Mutating a minibinder against a DUF922 protein

The target is a DUF922 domain-containing protein from Flavobacteriaceae.

Target sequence: MKISFFLLIFVFSVQGLAQEDEKLSWAEDRILSWEDFKASPKKHLPYKANTNSGISFSWNSRESSNGLELNYEVGSNFYPNRSWVKEIQEVDYLLAHEQLHFDITELHARKLRKALENFEPGTKMKKELDAIYSEIEKQRRQMQAQFDKETSHSMDKEAEFKWRFLVKEELDKLSEYSS

Starting binder sequence: MSSSSTKSVKFGFRFTDEDGNETRYEFEVDDDGNVRRNGTYISFDNTEADNPEAIELADEYIDELDELVEKGASLEDYIKLFKKYAKRFLEVQQ

Computed backbone of the complex, before any changes:
């Protein structure tokens, strides 16, 4: 009796929610417009608008007897189909507030790029990269929340002005880590 | 008769982690001991975490995979490790 052998490649996956998302990359000369806010407004929330932005981080490695190579890419993205505005009454002022949420995301993308520049890859790199990313994301979420808290969701113009200056200053410090 | 070809073990995950990030991880090792890994993270504010049990199980498996890489283990060792976890992953996805 002949027995044929085939190489069996095992693929195992855990499935979560898949989301179809248009995204816009951050750029210094790219300014959001209200046309970019395409999601239906959440009328039960007290906010006039909502920015949904986030970091995308991908990495790949190859390990062999010749050594270890690591490549990575970090993006900061605005998600039009997750971002919304109720009524446009203070167009330029409110839009600038929503833009600053996106700028804060870029700030943390730059912090992540800086952290990755100094990273030394090894066999436990997935766990180590998970920890680096998680810490940056924790800081980003805290800064986003603090921004809205201190400005009363765009209602405190003096605080808004201080935040615009702060975020620009922090971005400039990390200008070499722009994509 | 049978033909010999390059053998490999490959797996991947795609789920939402505890912080609401969408994550993807892929691992492949061949019979020469070459390892390839890919990871992806995408943050979203309105995503809920997947089953915590599945996340913990994936982390456990990845830790053991990384130990095998560190030892310079054989492909047979990777296959044995996969078999150890395969039934548990199917049960958790129920």
């Amino acid at each position: 009796m002949k027995i044929s052998f085939f190489l069996l490649i095992f693929v195992f996956s855990v499935q979560g929610l898949a989301q179809e998302d248009e995204k816009l990359s951050w750029a210094e000369d790219r300014i959001l417009s209200w046309e970019d806010f395409k999601a239906s407004p959440k009328k039960h929330l007290p906010y006039k608008a909502n920015t949904n932005s986030g970091i995308s981080f991908s990495w790949n490695s190859r390990e062999s007897s010749n050594g270890l190579e690591l490549n990575y890419e970090v993006g900061s993205n605005f998600y039009p189909n997750r971002s919304w505005v109720k009524e446009i009454q203070e167009v330029d002022y409110l839009l600038a507030h929503e833009q600053l949420h996106f700028d804060i995301t870029e700030l943390h993308a730059r912090k992540l790029r800086k952290a990755l520049e100094n990273f030394e890859p090894g066999t436990k790199m997935k766990k180590e990269l998970d920890a680096i990313y998680s810490e940056i994301e924790k800081q980003r979420r805290q800064m986003q929340a603090q921004f809205d808290k201190e400005t009363s969701h765009s209602m405190d113009k003096e605080a808004e002005f201080k935040w615009r200056f702060l975020v620009k200053e922090e971005l400039d410090k990390l200008s070499e880590y722009s994509s | 008769m049978s033909s010999s070809s390059t053998k490999s073990v490959k797996f991947g995950f795609r789920f939402t982690d505890e912080d609401g990030n969408e994550t993807r991880y892929e691992f492949e090792v061949d019979d020469d001991g070459n390892v390839r890994r890919n990871g992806t993270y995408i943050s979203f504010d309105n995503t809920e975490a997947d089953n915590p049990e599945a996340i913990e199980l994936a982390d456990e498996y990845i830790d053991e995979l990384d130990e095998l890489v560190e030892k310079g283990a054989s492909l047979e060792d990777y296959i044995k490790l996969f078999k150890k976890y395969a039934k548990r992953f199917l049960e958790v996805q129920q």

Nothing here was measured; all structures and effects on binding are computed predictions.

1. A54->Q is predicted to impair binding severely. A54, in the binder's first helix, has no stable contact with the target, and with glutamine there the binder cannot be placed reliably. The longer side chain may disturb the binder's own packing, but no interface contact explains the loss.

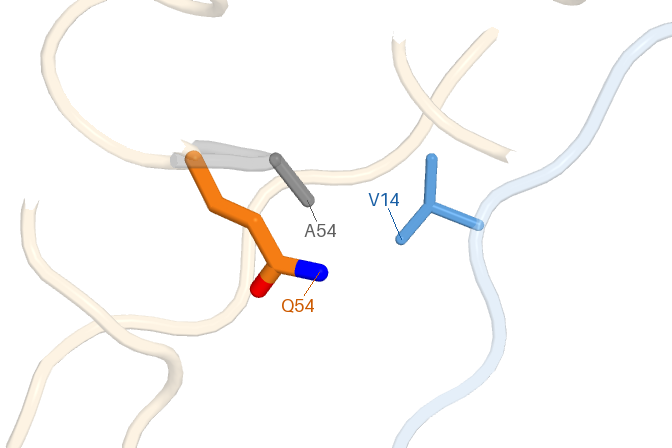
A54->Q overlaid on the parent's pose near target V14, with the old side chain gray, the new one orange and the target blue. Dashes in these pictures mark polar contacts in a single prediction; the text goes by what most predictions agree on, which may be fewer bonds.

2. F89->L leaves predicted binding about the same. In the binder's second helix, F89 rests against target F12. Leucine keeps that contact and also reaches target F10, while binder N21 gains a hydrogen bond to target Y133. Either hydrophobic side chain seems to serve, and the parent sequence keeps F89.

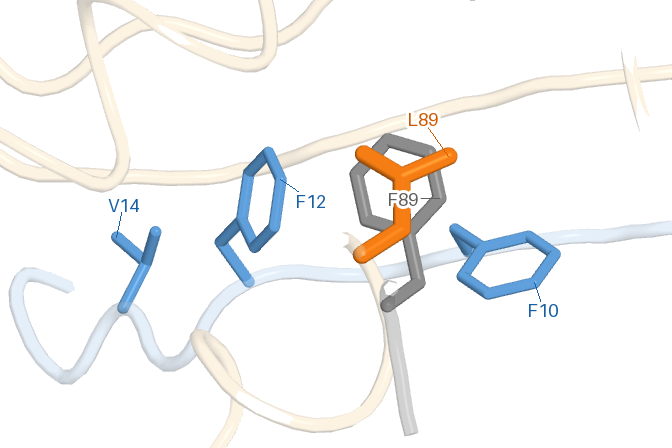
F89->L with target F10, F12 and V14.

3. The predicted effect of F13->W is neutral. F13, on the binder's first strand, also touches target F12, whereas tryptophan finds no lasting partner. Binder I62 picks up a contact with target K127, so the lost ring contact may be either minor or offset.

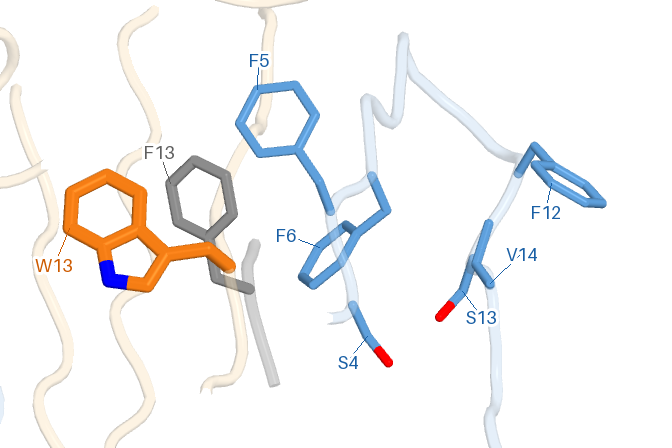
F13->W with target residues including F5, F6 and F12.

4. I42->L ties with the parent sequence by the score. On the binder's third strand, I42 only grazes target I55, S56, Y79 and Y133; leucine settles against S56. The binder shifts, and its D19 backbone and N21 form hydrogen bonds to target R141. The added contacts bring no net gain, and I42 stays.

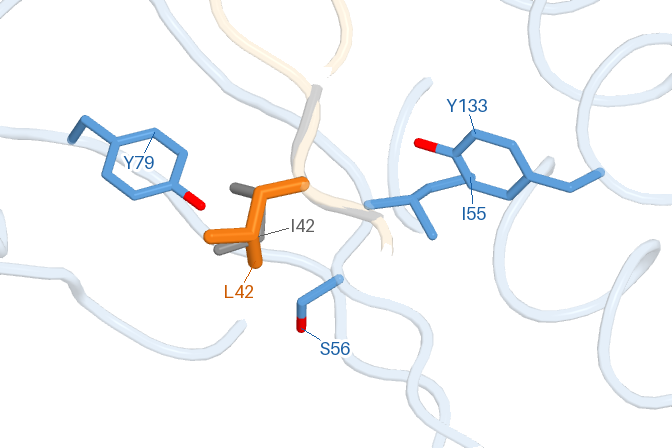
I42->L with target I55, S56, Y79 and Y133.

5. Y25->I/F44->Y gives a far poorer predicted binder. Y25, on the binder's second strand, lies against target W59 and K126, and isoleucine holds neither. At loop position 44, tyrosine preserves the contacts with target Y79 and R82. Binder R37 and V69 both release target T123, although binder K10 gains a backbone hydrogen bond to target L8. Losing the Y25 ring is the likelier cause, but the mutations are not tested separately.

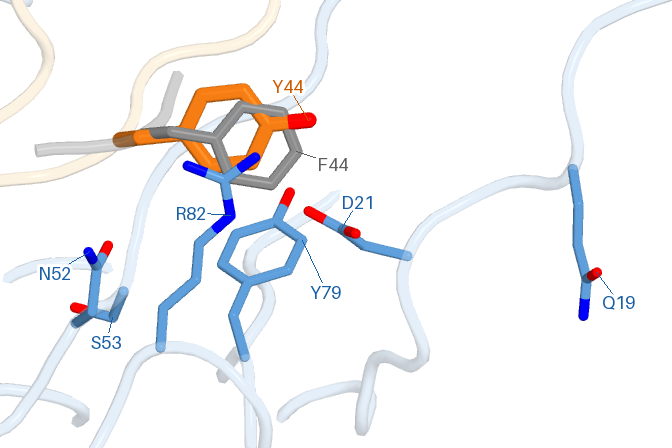
F44->Y with target residues including D21, Y79 and R82.

6. With K10->F, predicted binding is weaker. K10, on the binder's first strand, only brushes target I9. Phenylalanine contacts target V11 and makes a backbone hydrogen bond with target L8. As the binder moves, its D59 gains a salt bridge to target K126, but its R37 loses one to target E63 and its V69 leaves target T123. These losses appear to outweigh the gains.

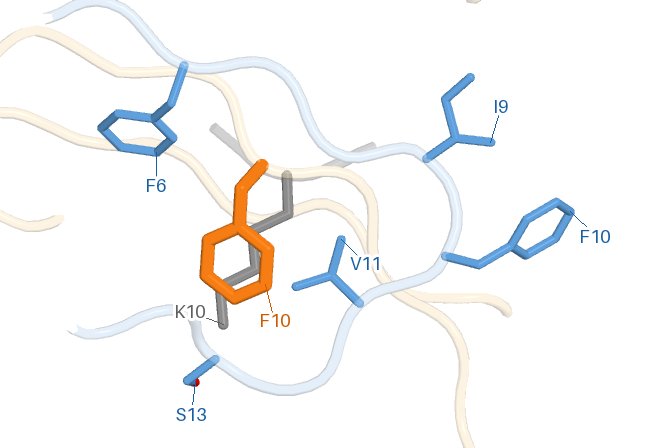
K10->F with target residues including I9, F10 and V11.

7. G12->Y makes no appreciable difference to predicted binding. This glycine on the binder's first strand has no persistent target contact, and tyrosine merely skims target I9 and F10. There seems to be room for a ring but little for it to grip, and it is not kept.

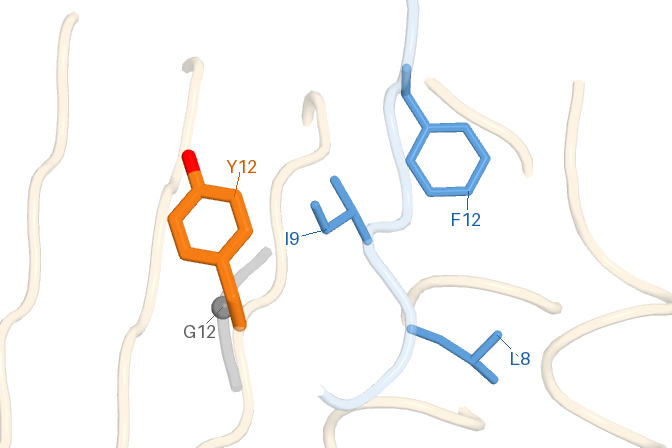
G12->Y with target L8, I9 and F12.

8. I62->Y is inferior by the score. Both side chains reach from the binder's first helix to target K126, but with tyrosine the binder sits differently. Its K7, F13 and F15 gain contacts with target V11, F5 and I3, respectively, while its R37 and V69 lose target T123. The larger ring may push the helix out of position.

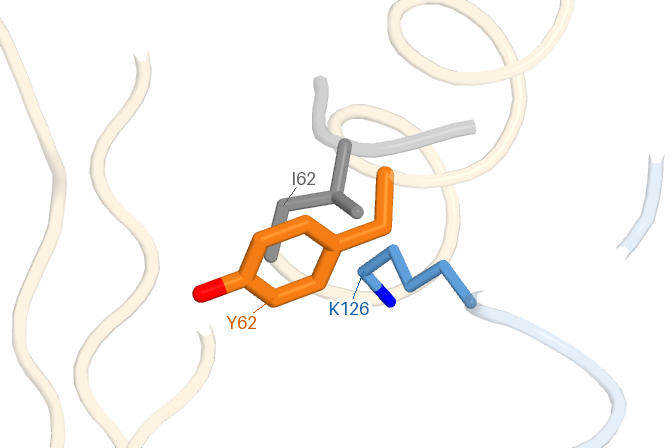
I62->Y with target K126, the parent binder overlaid on the new pose.

9. V35->I/D45->N is predicted to improve binding. On the binder's third strand, isoleucine keeps valine's packing and backbone hydrogen bond with target E63. In the following loop, D45 simply rests on target N52, whereas asparagine adds hydrogen bonds to the target's T51 backbone and, through its own backbone, to N52. Binder N21 and Y41 gain hydrogen bonds to target Y133 and the D130 backbone, respectively. A salt bridge forms between binder D59 and target K127, while that between binder R37 and target E63 disappears. A neutral amide may suit this polar patch better than a carboxylate, though neither mutation can be credited alone. Both enter the parent sequence.

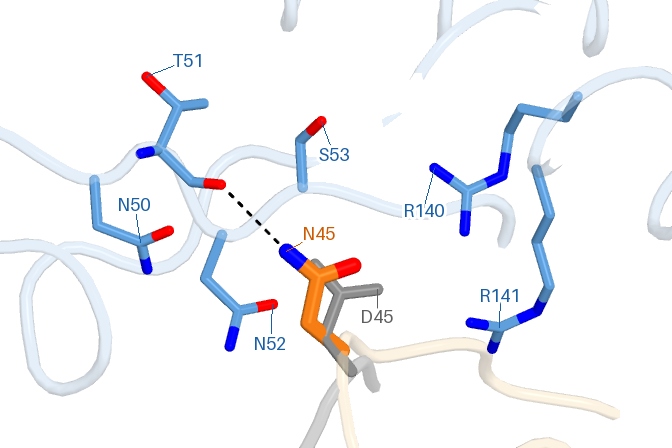
D45->N with target residues including T51, N52 and S53.

10. The predicted effect of D63->S/V69->P is negative. Both positions are in the binder's first helix, where D63 forms a salt bridge with target K127 and V69 touches target T123. Neither replacement keeps its contact, the binder shifts, and its R37 loses a hydrogen bond to the T123 backbone. Serine removes a complementary charge and proline tends to distort helices, so either could be responsible.

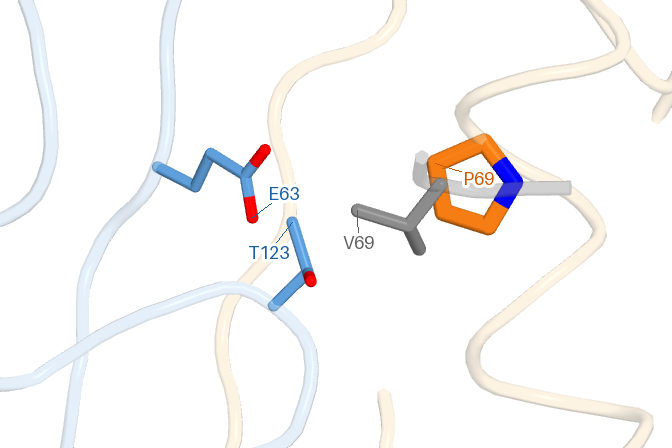
V69->P with target E63 and T123.

11. Predicted binding is much weaker with D66->S/E70->Q. On the same binder helix, D66 lies against target K124, and E70 lightly touches target T123 and K124. The neutral replacements engage neither, and binder R37 again loses target T123 as the pose changes. Removing two acids probably weakens attraction to this lysine-rich stretch of the target.

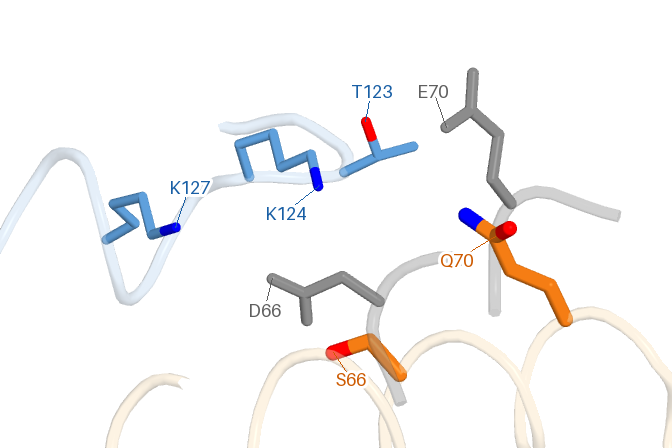
D66->S/E70->Q with target T123, K124 and K127.

12. Q93->L is a poorer predicted binder. Q93, in the binder's C-terminal tail, has only glancing contact with target F10 and F12, while leucine sits against F12. New contacts form with target W59, R82 and R141, but binder N21 loses target Y133 and binder Y41 loses its hydrogen bond to the target's D130 backbone. A sensible local hydrophobic match may thus carry costs elsewhere.

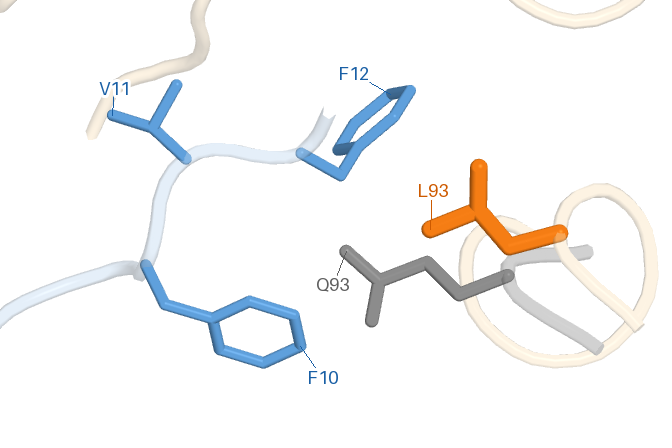
Q93->L with target F10, V11 and F12.

13. N38->F/N45->R is far inferior by the score. On the binder's third strand, N38 hardly reaches target W59 and N60, and phenylalanine leans on N60. At position 45, arginine trades the contacts with target T51 and N52 for a backbone hydrogen bond to target S53. The binder moves, losing hydrogen bonds to target T123 and Y133. A long, charged side chain may fit this loop less well than a small amide, but the phenylalanine could share the blame.

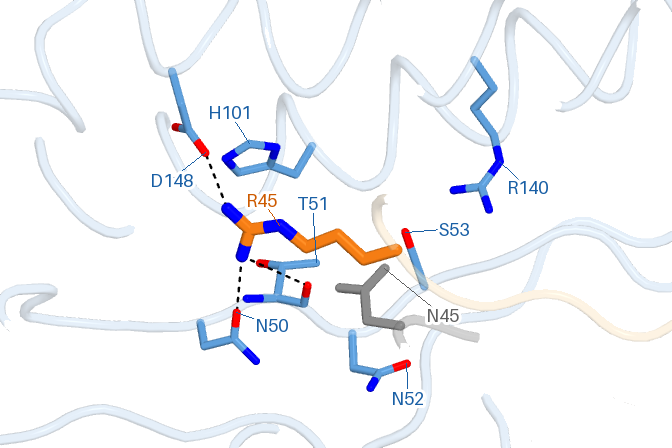
N45->R with target residues including T51, N52, S53 and R140.

14. R14->P is predicted to impair binding. At this position on the binder's first strand, both residues make only marginal contact with target V11, F12 and S13. The pose changes, and despite some new contacts, hydrogen bonds to target Y133 and the D130 backbone are lost. Proline lacks a backbone NH and restricts the chain, so it probably acts by distorting the binder's sheet.

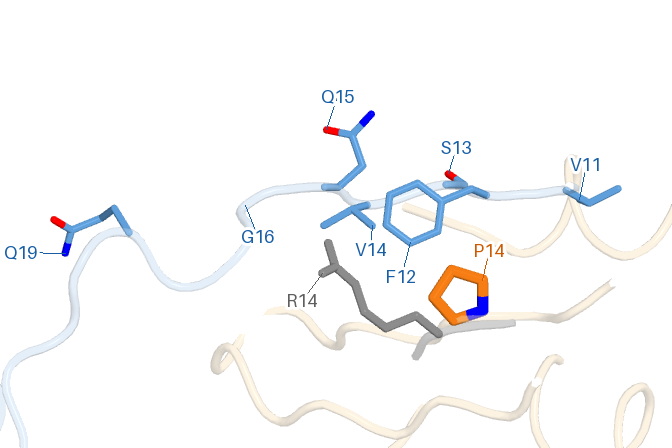
R14->P with target residues including V11, F12, S13 and G16.

15. For Q93->F, the predicted effect is negative. Like leucine, phenylalanine brings the binder's tail against target F12, and the same contacts with target Y133 and the D130 backbone disappear. This time the binder also shifts, and its F15 meets target V14. Two hydrophobic replacements now suggest that fastening the tail to F12 does not suit the rest of the interface.

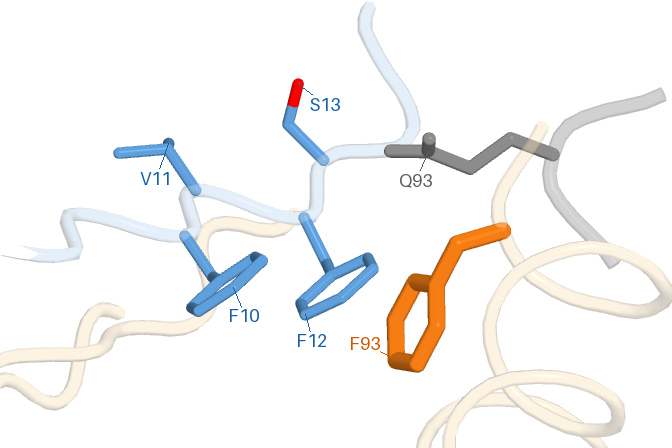
Q93->F with target F10, V11, F12 and S13.

16. With S43->N, predicted binding is stronger. S43, on the binder's third strand, hydrogen-bonds to the backbone of target I55 through both its backbone and its hydroxyl. Asparagine keeps the backbone pairing and turns its side chain to hydrogen-bond with target E137. Its longer reach to that carboxylate plausibly explains the gain, even though binder N45 loses its backbone hydrogen bond to target N52. The mutation joins the parent sequence.

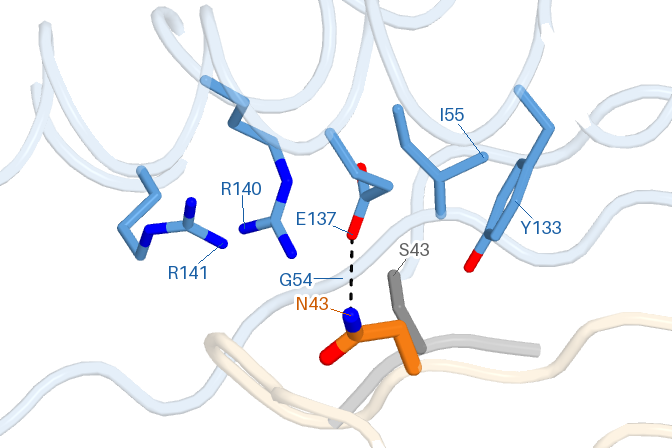
S43->N with target residues including I55, Y133 and E137.

17. T40->F/Q93->W has a strongly negative predicted effect. T40, on the binder's third strand, just grazes target F57 and S58, as binder Q93 does target F12 and S13. The mutant has no dependable placement, so its contacts cannot explain the result. Tryptophan follows the unfavorable trend for hydrophobic residues at position 93, but a ring at 40 might also crowd the paired strands.

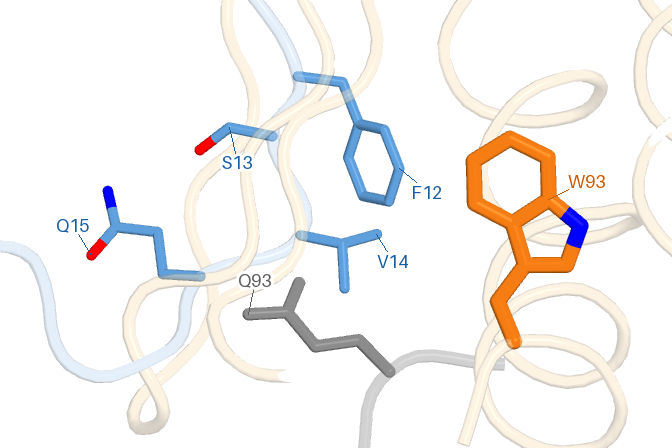
Q93->W overlaid on the parent's pose, with target F12, S13, V14 and Q15.

The best is design 16, which carries V35->I/S43->N/D45->N and is a far better predicted binder than the starting sequence, with a confidently modelled interface.

Final sequence: MSSSSTKSVKFGFRFTDEDGNETRYEFEVDDDGNIRRNGTYINFNNTEADNPEAIELADEYIDELDELVEKGASLEDYIKLFKKYAKRFLEVQQ

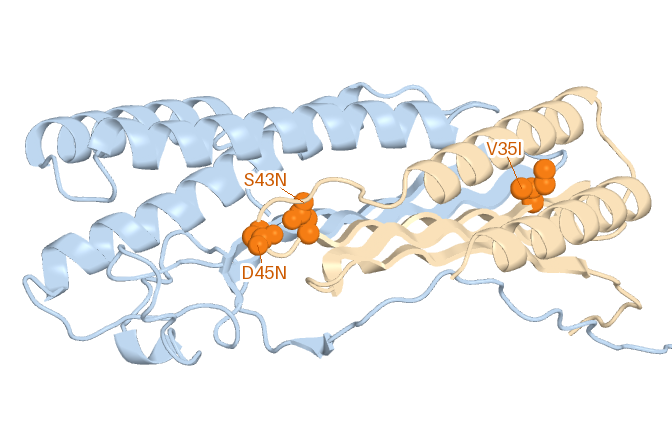
The final complex, with the target pale blue, the binder pale orange and the side chains changed from the start as orange spheres.

The predictions favor a binder whose third strand pairs with a target strand, with backbone hydrogen bonds from binder I35, R37, G39, Y41 and N43 to target E63, S61, W59, F57 and I55, respectively. Aromatic side chains flank this pairing: binder Y25 meets target W59 and K126, binder Y41 meets target F57, D130 and Y133, and binder F44 meets target D21, Y79 and R82. Asparagine is favored at binder position 43, where it reaches target E137, and probably at 45, though it was introduced only alongside I35.

On the binder's first helix, the predictions favor aliphatic I62 and V69 and acidic D63, D66 and E70 facing the target's T123 to K127 stretch; many poorer designs lose their hold on T123. Binder position 89 accepts phenylalanine or leucine against target F12. The predictions disfavor glutamine at binder position 54, phenylalanine at 10, proline at 14, tyrosine at 62 and large hydrophobic residues at 93. On the weaker evidence of paired mutations, they also argue against removing the ring at 25, or placing arginine at 45 or proline at 69.